The target was a YVTN family beta-propeller repeat protein from Methylobacterium.

Target sequence: MTNFVGDKITLVDTATDKPTGEIAGFDKLRAISVTKDGKTIYAANSGRDAIRVVDVPEGKVVAEIPVGKDPYGAALTSDGKFVYSGNLKDNTLSVIDISTRKVVATVTGLNEPRKAIVFSPDGTKTYALNRDLSVAVVDRASNAVVSLMKP

Starting nanobody sequence: EVQLVESGGGLVQPGGSLRLSCAASGRIDNLLAMGWYRQAPGKGRELVAGIIVADDETGYADSVKGRFTISRDNAKNTLYLQMNSLRPEDTAVYYCAFLGIPSSTPLQSESFYWGQGTLVTVSS

Structure prediction before any mutation:
């Protein structure tokens, strides 16, 4: 279990509800995703325009992955192979291959994307929420916005 | 079935305040966002204020910044809009909207839940 306040992540043992560690040094930490095994955290560090990778057993940042400006989202795909970062100031999504820890695609055509990034059940689409509450529908195969759904 | 019911509208003088409430019946899986929209006579519906469930971050239309505040209760089923320093141009029907994205189906327009609206009239 994890908790965060703008500049740090607190690691908590869910069996005891007691802190087990703390990772500091973030600048405007916005969102995190945790792998199913609980061993890796991907954290949107908007103040450094990067996704940071935390090794939970070691309790330390092990990588910093440059993305677009002011990343808010850090969503791990259901298959565990990619992280999506919503870059608010660039109006883009960065698609990160976690095996290489590199951005493999940049999706344009967002409108101030926020934290909320979810995936279709069949894994073919990414849904990214914009600040104006519209939803960008991204085709994962082409890495393109294929529709913009508004209320 | 989810239903949204707005309340708190009415007639108020310029400079006055109103607090709108939106109560949701039922539960929305994967609630993503909530917002207030308004529609003035003869105009399109516009976003007034929104809140992102994941981080409670808020956004406002420029015309209402500093005067309106969106909030929600801890139960996550009620959305509020505090409207201060009201102006005649704030006259409109106000609608709440909830966006839920079911995890088992593709996103569709019916994932946006709307209330029936509450009238706010600002007039001397």
């Amino acid at each position: 279990m994890t908790n965060f306040v703008g500049d740090k992540i607190t690691l908590v043992d869910t069996a005891t509800d007691k802190p087990t560690g703390e990772i500091a040094g973030f600048d405007k930490l916005r969102a995190i995703s945790v792998t199913k095994d609980g061993k890796t955290i991907y954290a949107a560090n908007s103040g450094r325009d990067a996704i940071r990778v935390v090794d939970v057993p070691e309790g330390k940042v092990v990588a910093e992955i440059p993305v677009g400006k002011d990343p808010y989202g850090a969503a791990l795909t259901s298959d565990g192979k990619f992280v999506y970062s919503g870059n608010l100031k660039d109006n883009t999504l960065s698609v990160i291959d976690i095996s290489t820890r590199k951005v493999v695609a940049t999706v344009t055509g967002l409108n101030e994307p926020r934290k909320a990034i979810v995936f279709s059940p069949d894994g073919t689409k990414t849904y990214a929420l914009n600040r104006d509450l519209s939803v960008a529908v991204v085709d994962r195969a082409s890495n393109a916005v294929v529709s913009l759904m508004k209320p | 079935e989810v239903q949204l019911v707005e309340s708190g509208g009415g007639l108020v003088q310029p400079g006055g305040s109103l607090r709108l409430s939106c109560a949701a019946s039922g539960r929305i899986d994967n609630l993503l966002a909530m917002g207030w929209y308004r529609q003035a006579p003869g105009k399109g519906r516009e976003l007034v204020a929104g809140i992102i469930v994941a981080d409670d971050e808020t956004g406002y239309a420029d015309s209402v910044k500093g005067r309106f505040t969106i909030s929600r209760d801890n139960a996550k089923n009620t959305l509020y809009l505090q409207m201060n320093s009201l102006r005649p141009e704030d006259t409109a029907v106000y609608y709440c909207a909830f966006l839920g994205i079911p995890s088992s189906t593709p996103l569709q327009s019916e994932s946006f839940y709307w209330g029936q609206g509450t009238l706010v009239t600002v007039s001397s």

All structures here were predicted, and every verdict on binding came from scoring their interfaces rather than from measurement.

## Step 1: position 104

Mutating serine 104 to aspartate in the binder's CDR3 gave a design inferior to the starting nanobody by the score. Ser104 had only grazed the target's Pro121. The variant could not be placed reliably on the target, so the cause was unclear, although a charge beside a nonpolar proline ring may have been unfavorable.

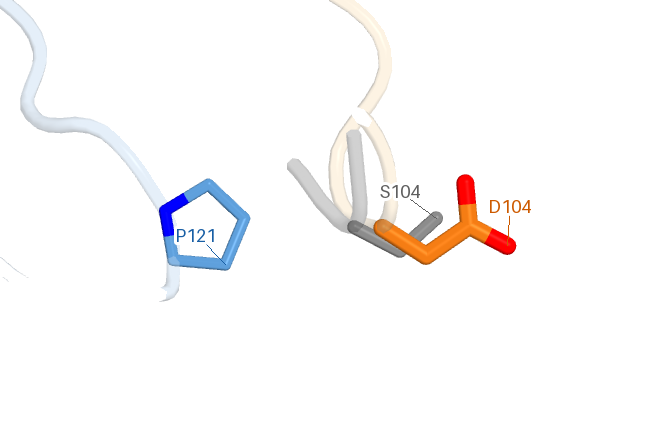
Serine 104 to aspartate, overlaid on the earlier pose near target Pro121, with the old side chain gray, the new one orange and target residues blue. In every panel, a dashed line is a polar contact in that particular model; the text goes by what most predictions agree on, which may be fewer bonds.

## Step 2: position 50

Glycine 50 to leucine, in CDR2, was far inferior by the score. Gly50 had made only glancing contact with the target's Leu133, and no dependable binding geometry emerged for the mutant. Leucine against leucine can look like an easy hydrophobic gain, but glycine has no side chain, and there may have been little room for one.

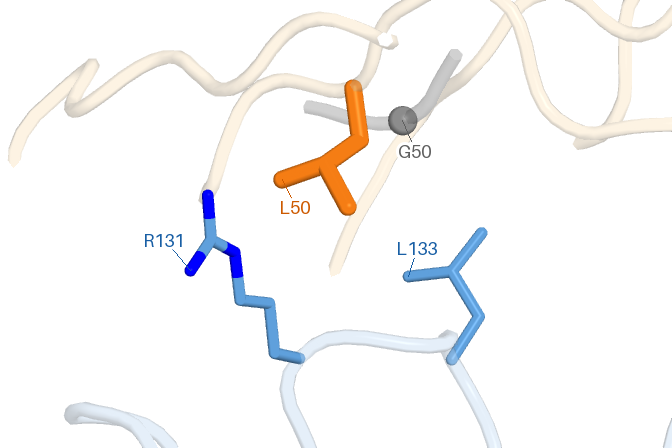
Glycine 50 to leucine, with target Arg131 and Leu133.

## Step 3: position 106

Changing proline 106 to tryptophan in CDR3 proved inferior by the score. The proline had brushed the target's Tyr127, whereas the tryptophan variant's position was uncertain. Proline restricts the backbone, so the mutation may have cost the loop some of its shape.

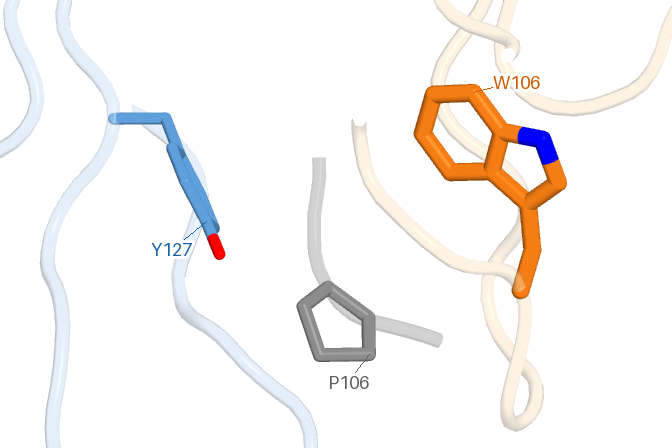
Proline 106 to tryptophan, overlaid on the earlier pose beside target Tyr127.

## Step 4: position 101

With isoleucine 101 to threonine in CDR3, the design was far inferior by the score. Ile101 had rested against the target's Val118 and Tyr127, both on strands, and the mutant gave no trustworthy complex. Threonine keeps isoleucine's branching but is smaller and carries a hydroxyl, which probably suited this hydrophobic patch poorly.

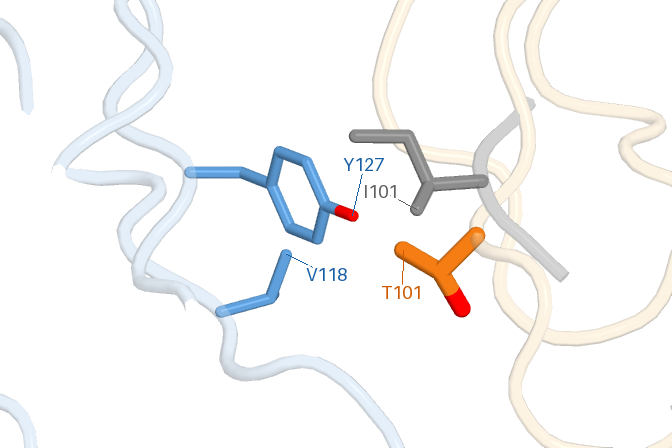
Isoleucine 101 to threonine, with target Val118 and Tyr127.

## Step 5: positions 103, 107 and 112

Three CDR3 mutations came together: serine 103 to proline, leucine 107 to methionine and phenylalanine 112 to tyrosine. The combination was inferior by the score.

Ser103 had lain at the edge of the target's Pro121. Leu107 had packed against target Tyr127, Val135 and Met149, with a backbone hydrogen bond to Tyr127, while Phe112 had covered target Lys150 and Pro151. With three changes and no reliable model of the new complex, the loss could not be assigned to any one mutation.

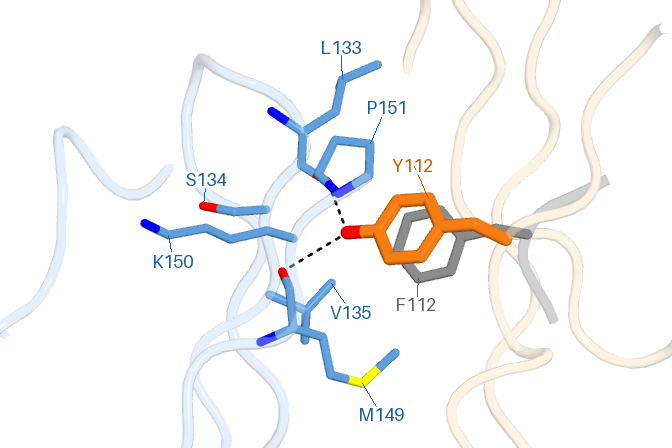
Phenylalanine 112 to tyrosine, with target Leu133, Met149, Lys150 and Pro151.

## Step 6: position 107

Leucine 107 to tyrosine, made alone, was inferior by the score. The prediction no longer settled on a clear arrangement, so the fate of leucine's contacts was unknown. A long, flat ring plausibly fitted the target's Tyr127, Val135 and Met149 less well than a compact aliphatic side chain.

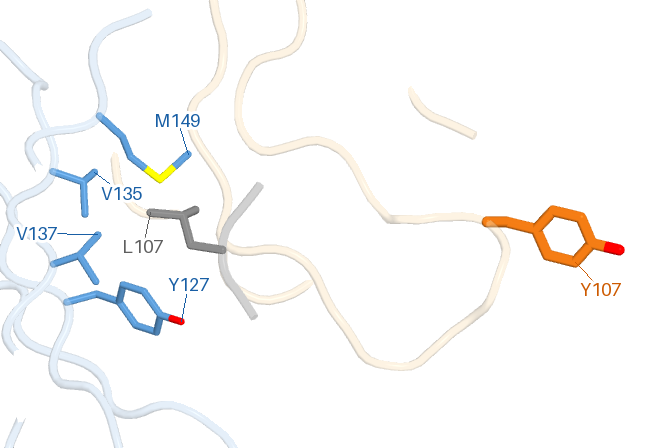
Leucine 107 to tyrosine, overlaid on the earlier pose among target Tyr127, Val135, Val137 and Met149.

## Step 7: position 112

By the score, phenylalanine 112 to asparagine was far inferior. The ring that had lain against the target's Lys150 and Pro151 was gone, and the variant had no convincing placement. Proline and the carbon stretch of lysine make good partners for an aromatic face, which a small polar amide probably could not replace.

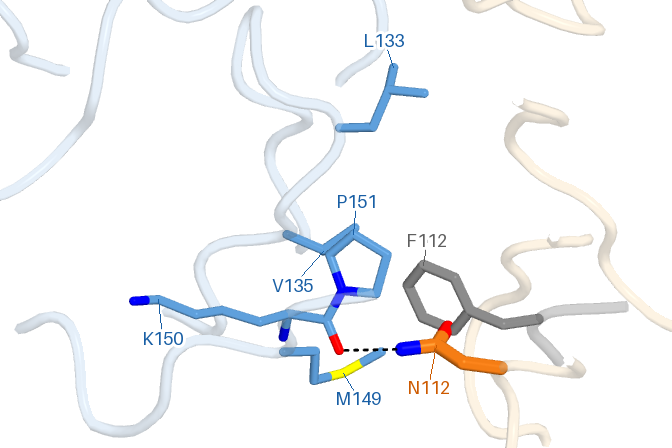
Phenylalanine 112 to asparagine, with target Met149, Lys150 and Pro151.

## Step 8: position 108

Mutating glutamine 108 to phenylalanine in CDR3 was inferior by the score, leaving the starting nanobody as the current lead. Gln108 had only skimmed the target's Met149. Aromatic rings often pair well with methionine, but this model was too uncertain to show such packing, and the contacts did not explain the loss.

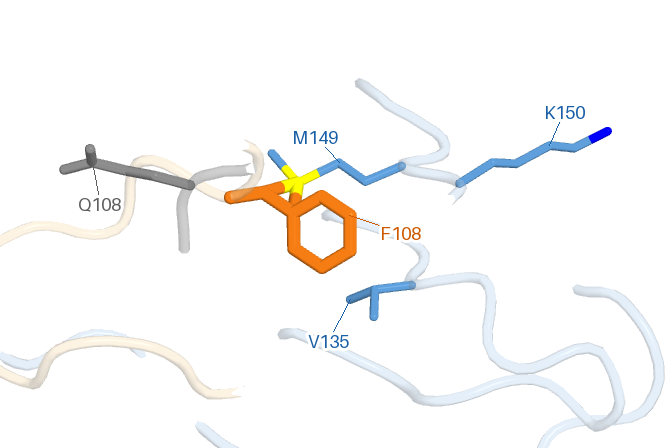
Glutamine 108 to phenylalanine, with target Val135, Met149 and Lys150.

## Step 9: positions 52, 105 and 108

This step combined isoleucine 52 to tyrosine in CDR2 with threonine 105 to arginine and glutamine 108 to threonine in CDR3. The result was far superior by the score and became the current lead, carrying all three mutations forward.

Ile52 had packed against the target's Leu129. Tyr52 instead lay against target Arg114, Arg131 and Leu133 and hydrogen bonded to the backbone of Arg131. Tyrosine suits such a mixed surface, offering a ring for packing and a hydroxyl for polar partners. Binder positions 105 and 108 stayed in marginal contact with target Pro121 and Met149, respectively.

Nearby, the binder's Asp55 moved its salt bridge from target Lys115 to Arg114, and binder Glu57 stopped packing against that arginine. Binder Lys65 also came close to the like-charged target Arg131. The contacts pointed to Tyr52 as the likeliest contributor, but it was not tested alone.

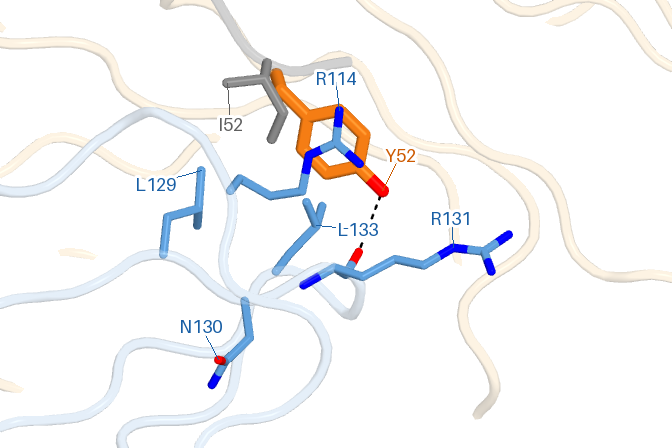
Isoleucine 52 to tyrosine, with target Arg114, Leu129, Arg131 and Leu133.

## Step 10: position 50

Glycine 50 to aspartate was far inferior to the current lead by the score. Asp50 formed a salt bridge with the target's Arg114, but the interface rearranged around it. The binder's Tyr52 picked up target Lys115 and Ala116 while losing its hydrogen bond to Arg131, and binder Ala33 left target Leu129 and Leu133. Taken with the leucine result, this suggested that a side chain here disturbed the fit, even when it found a partner.

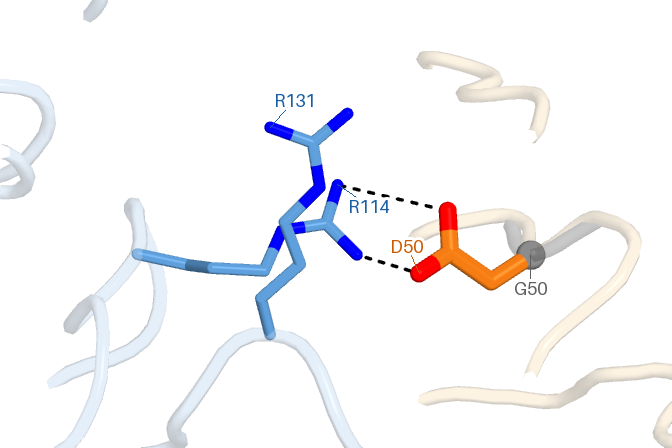
Glycine 50 to aspartate, with the old binder overlaid on the new pose near target Arg114 and Arg131.

## Step 11: position 99

The CDR3 mutation leucine 99 to aspartate left the design far inferior by the score. Leu99 had lightly touched the target's Leu129, Leu133 and Val135, and the mutant could not be positioned with confidence. All three neighbors were hydrophobic, so a carboxylate would probably have shed water there without compensation.

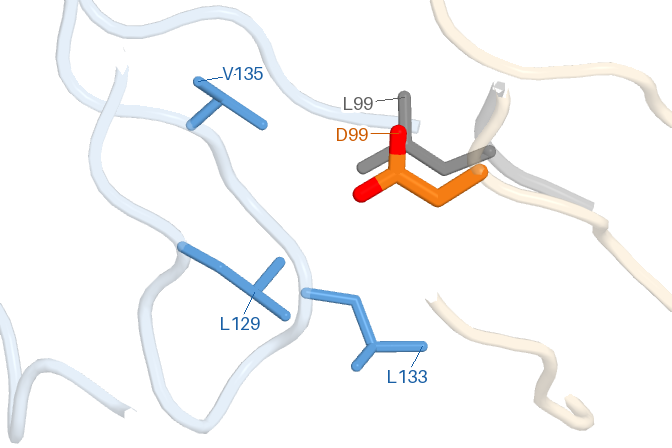
Leucine 99 to aspartate, overlaid on the earlier pose with target Leu129, Leu133 and Val135.

## Step 12: positions 101, 107 and 112

Isoleucine 101 to leucine, leucine 107 to isoleucine and phenylalanine 112 to proline were together far inferior by the score.

Leu101 still met the target's Tyr127. Ile107 kept the same packing partners but lost the backbone hydrogen bond to that tyrosine, and Pro112 retained target Pro151 while giving up Met149 and Lys150. In CDR2, Asp55 switched its salt bridge back to target Lys115, and Glu57 lost one with target Arg30. Losing the aromatic ring was a plausible cause, given the asparagine result, though the effects could not be separated.

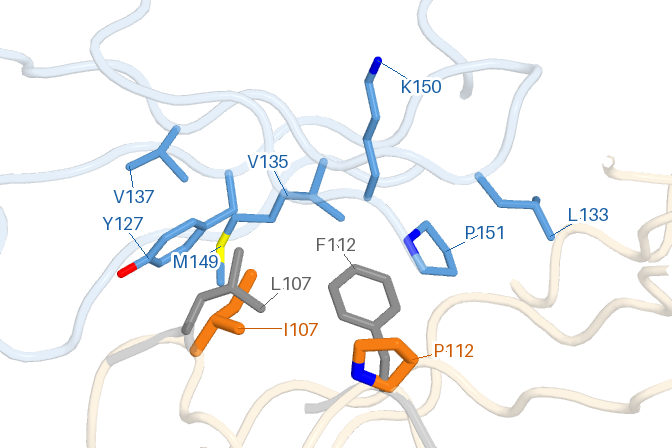
Leucine 107 to isoleucine and phenylalanine 112 to proline, with target Tyr127, Val135, Met149, Lys150 and Pro151.

## Step 13: position 54

Alanine 54 to tryptophan, in CDR2, was about level with the current lead by the score and was not kept. Ala54 had contacted the target's Lys115, and the indole extended this to Ala116 and Val118. The binder's Asp55 also gained packing against target Arg114 and a hydrogen bond to the Lys115 backbone. The site accepted bulk, but why the extra contacts brought no benefit was unclear.

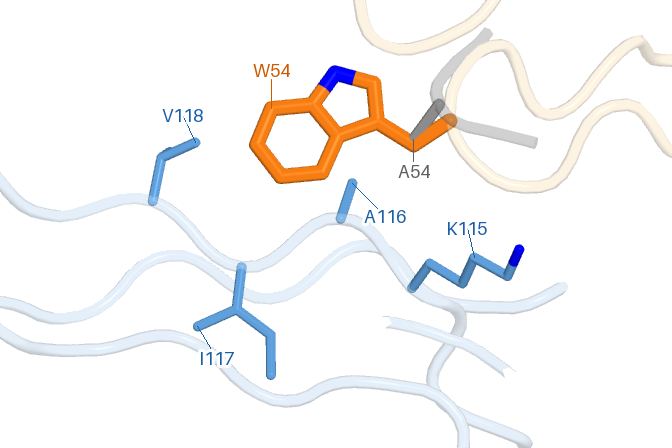
Alanine 54 to tryptophan, with target Lys115, Ala116, Ile117 and Val118.

## Step 14: position 112

On its own, phenylalanine 112 to tyrosine was superior by the score, and this variant became the current lead. The ring kept its packing against the target's Met149, Lys150 and Pro151, and the residue added hydrogen bonds to the backbones of target Leu133 and Met149. The hydroxyl probably helped by satisfying main-chain groups at no cost in packing. In step 5, the accompanying mutations or the different background may have hidden this benefit.

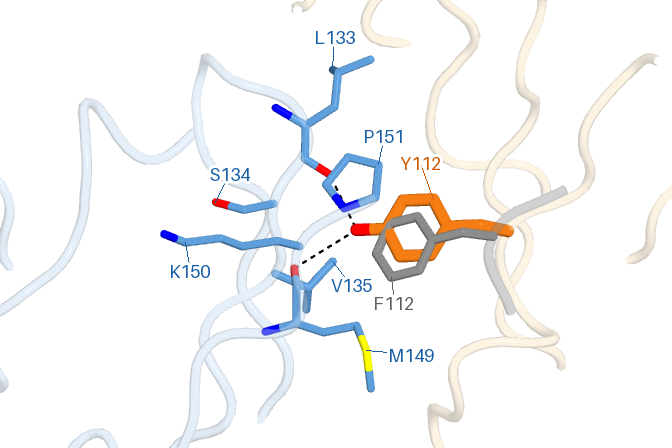
Phenylalanine 112 to tyrosine, with target Leu133, Met149, Lys150 and Pro151.

## Step 15: positions 52, 58 and 101

Reverting tyrosine 52 to isoleucine, along with threonine 58 to proline in CDR2 and isoleucine 101 to alanine, produced a design inferior by the score.

Ile52 packed against the target's Arg114, Leu129 and Leu133 but lacked the hydrogen bond to Arg131. Ala101 fell short of target Val118 and Tyr127, and binder position 58 made no consistent contact before or after. Binder Asp55 and Asp56 gained polar interactions with target Lys115, while binder Glu57 lost its salt bridge to target Arg30. The lost contacts at 52 and 101 were both reasonable suspects.

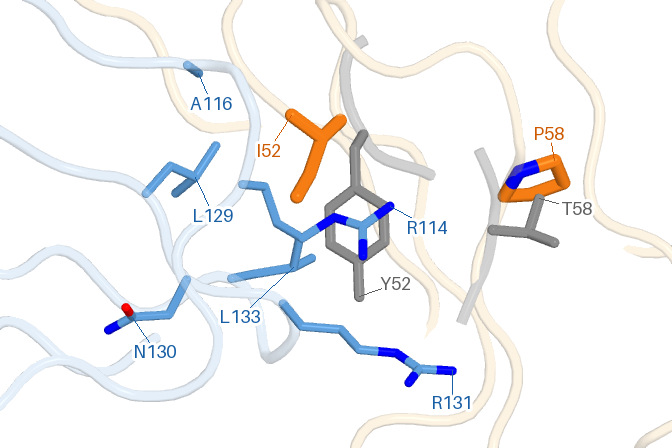
Tyrosine 52 to isoleucine and threonine 58 to proline, with target Arg114, Leu129, Arg131 and Leu133.

## Step 16: position 107

Shortening leucine 107 to serine was inferior by the score. Serine kept only a faint contact with the target's Met149, losing the packing against Tyr127 and Val135 and the backbone hydrogen bond. The binder's Pro106 shifted from target Pro121 to Tyr127, and binder Leu99 closed onto target Val135, but these neighbors apparently could not make up for the leucine.

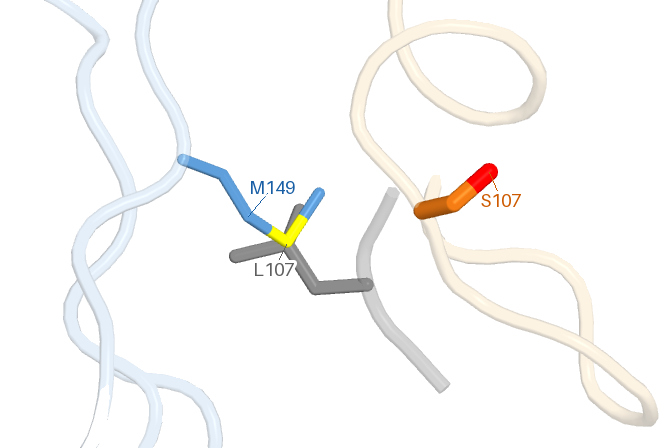
Leucine 107 to serine, with the old binder overlaid on the new pose beside target Met149.

## Step 17: positions 52, 55 and 101

A variant carrying tyrosine 52 to valine, aspartate 55 to asparagine and isoleucine 101 to methionine was far inferior by the score.

Val52 reached only the target's Leu129. Neutral Asn55 lay against target Lys115, with the salt bridge to Arg114 gone, and binder Glu57 lost its bridge to target Arg30. Met101 preserved the packing against target Val118 and Tyr127, although binder Pro106 left target Pro121. Most of the lost contacts were in CDR2, suggesting that the damage lay there, without singling out a mutation.

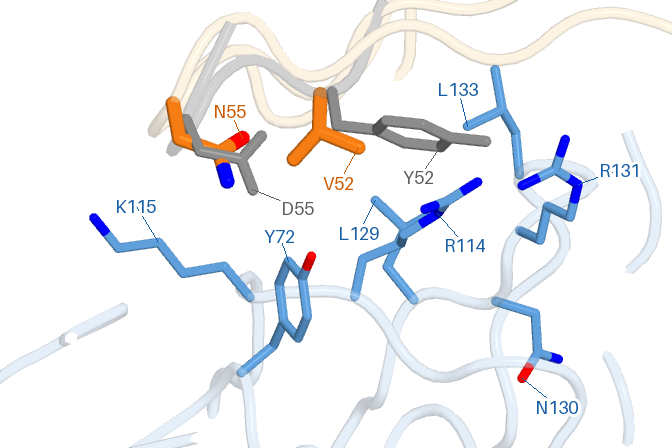
Tyrosine 52 to valine and aspartate 55 to asparagine, with target Arg114, Lys115, Leu129 and Arg131.

## The final design and what the predictions favored

The best design came from step 14 and was far superior to the start by the score, with a confidently predicted interface. It carried isoleucine 52 to tyrosine, threonine 105 to arginine, glutamine 108 to threonine and phenylalanine 112 to tyrosine.

Final sequence: EVQLVESGGGLVQPGGSLRLSCAASGRIDNLLAMGWYRQAPGKGRELVAGIYVADDETGYADSVKGRFTISRDNAKNTLYLQMNSLRPEDTAVYYCAFLGIPSSRPLTSESYYWGQGTLVTVSS

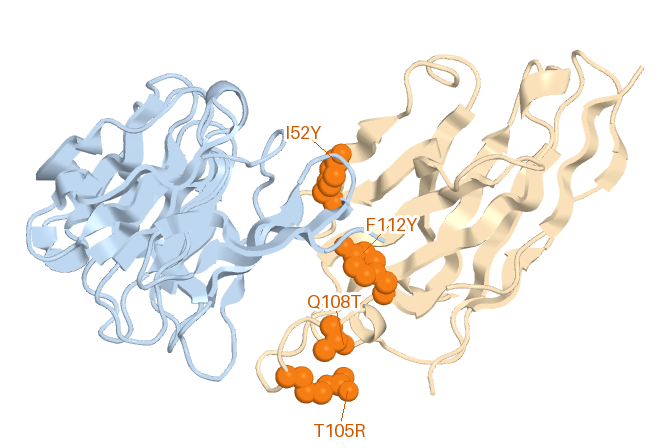
The whole final complex, with the target pale blue, the binder pale orange and side chains that differ from the start as orange spheres.

The predictions favored tyrosines at binder positions 52 and 112, where each combined ring packing with hydrogen bonding to the target's backbone. They also favored aliphatic side chains over the target's strands, with Ile101 on target Val118 and Tyr127, and Leu107 on target Tyr127, Val135 and Met149. The binder's acidic Asp55 and Glu57 paired with target Arg114, and Glu57 also with target Arg30. Binder Ala33, Tyr37, Leu47 and Trp114, never mutated, supplied further packing around target Leu129, Leu133 and Pro151.

The predictions disfavored replacing the binder's Gly50, placing aspartate beside nonpolar target residues at binder positions 99 or 104, and putting small polar residues at 101, 107 or 112. Added bulk was no general remedy either: aromatics at 106, 107 and 108 were inferior by the score, and tryptophan at 54 made no clear difference.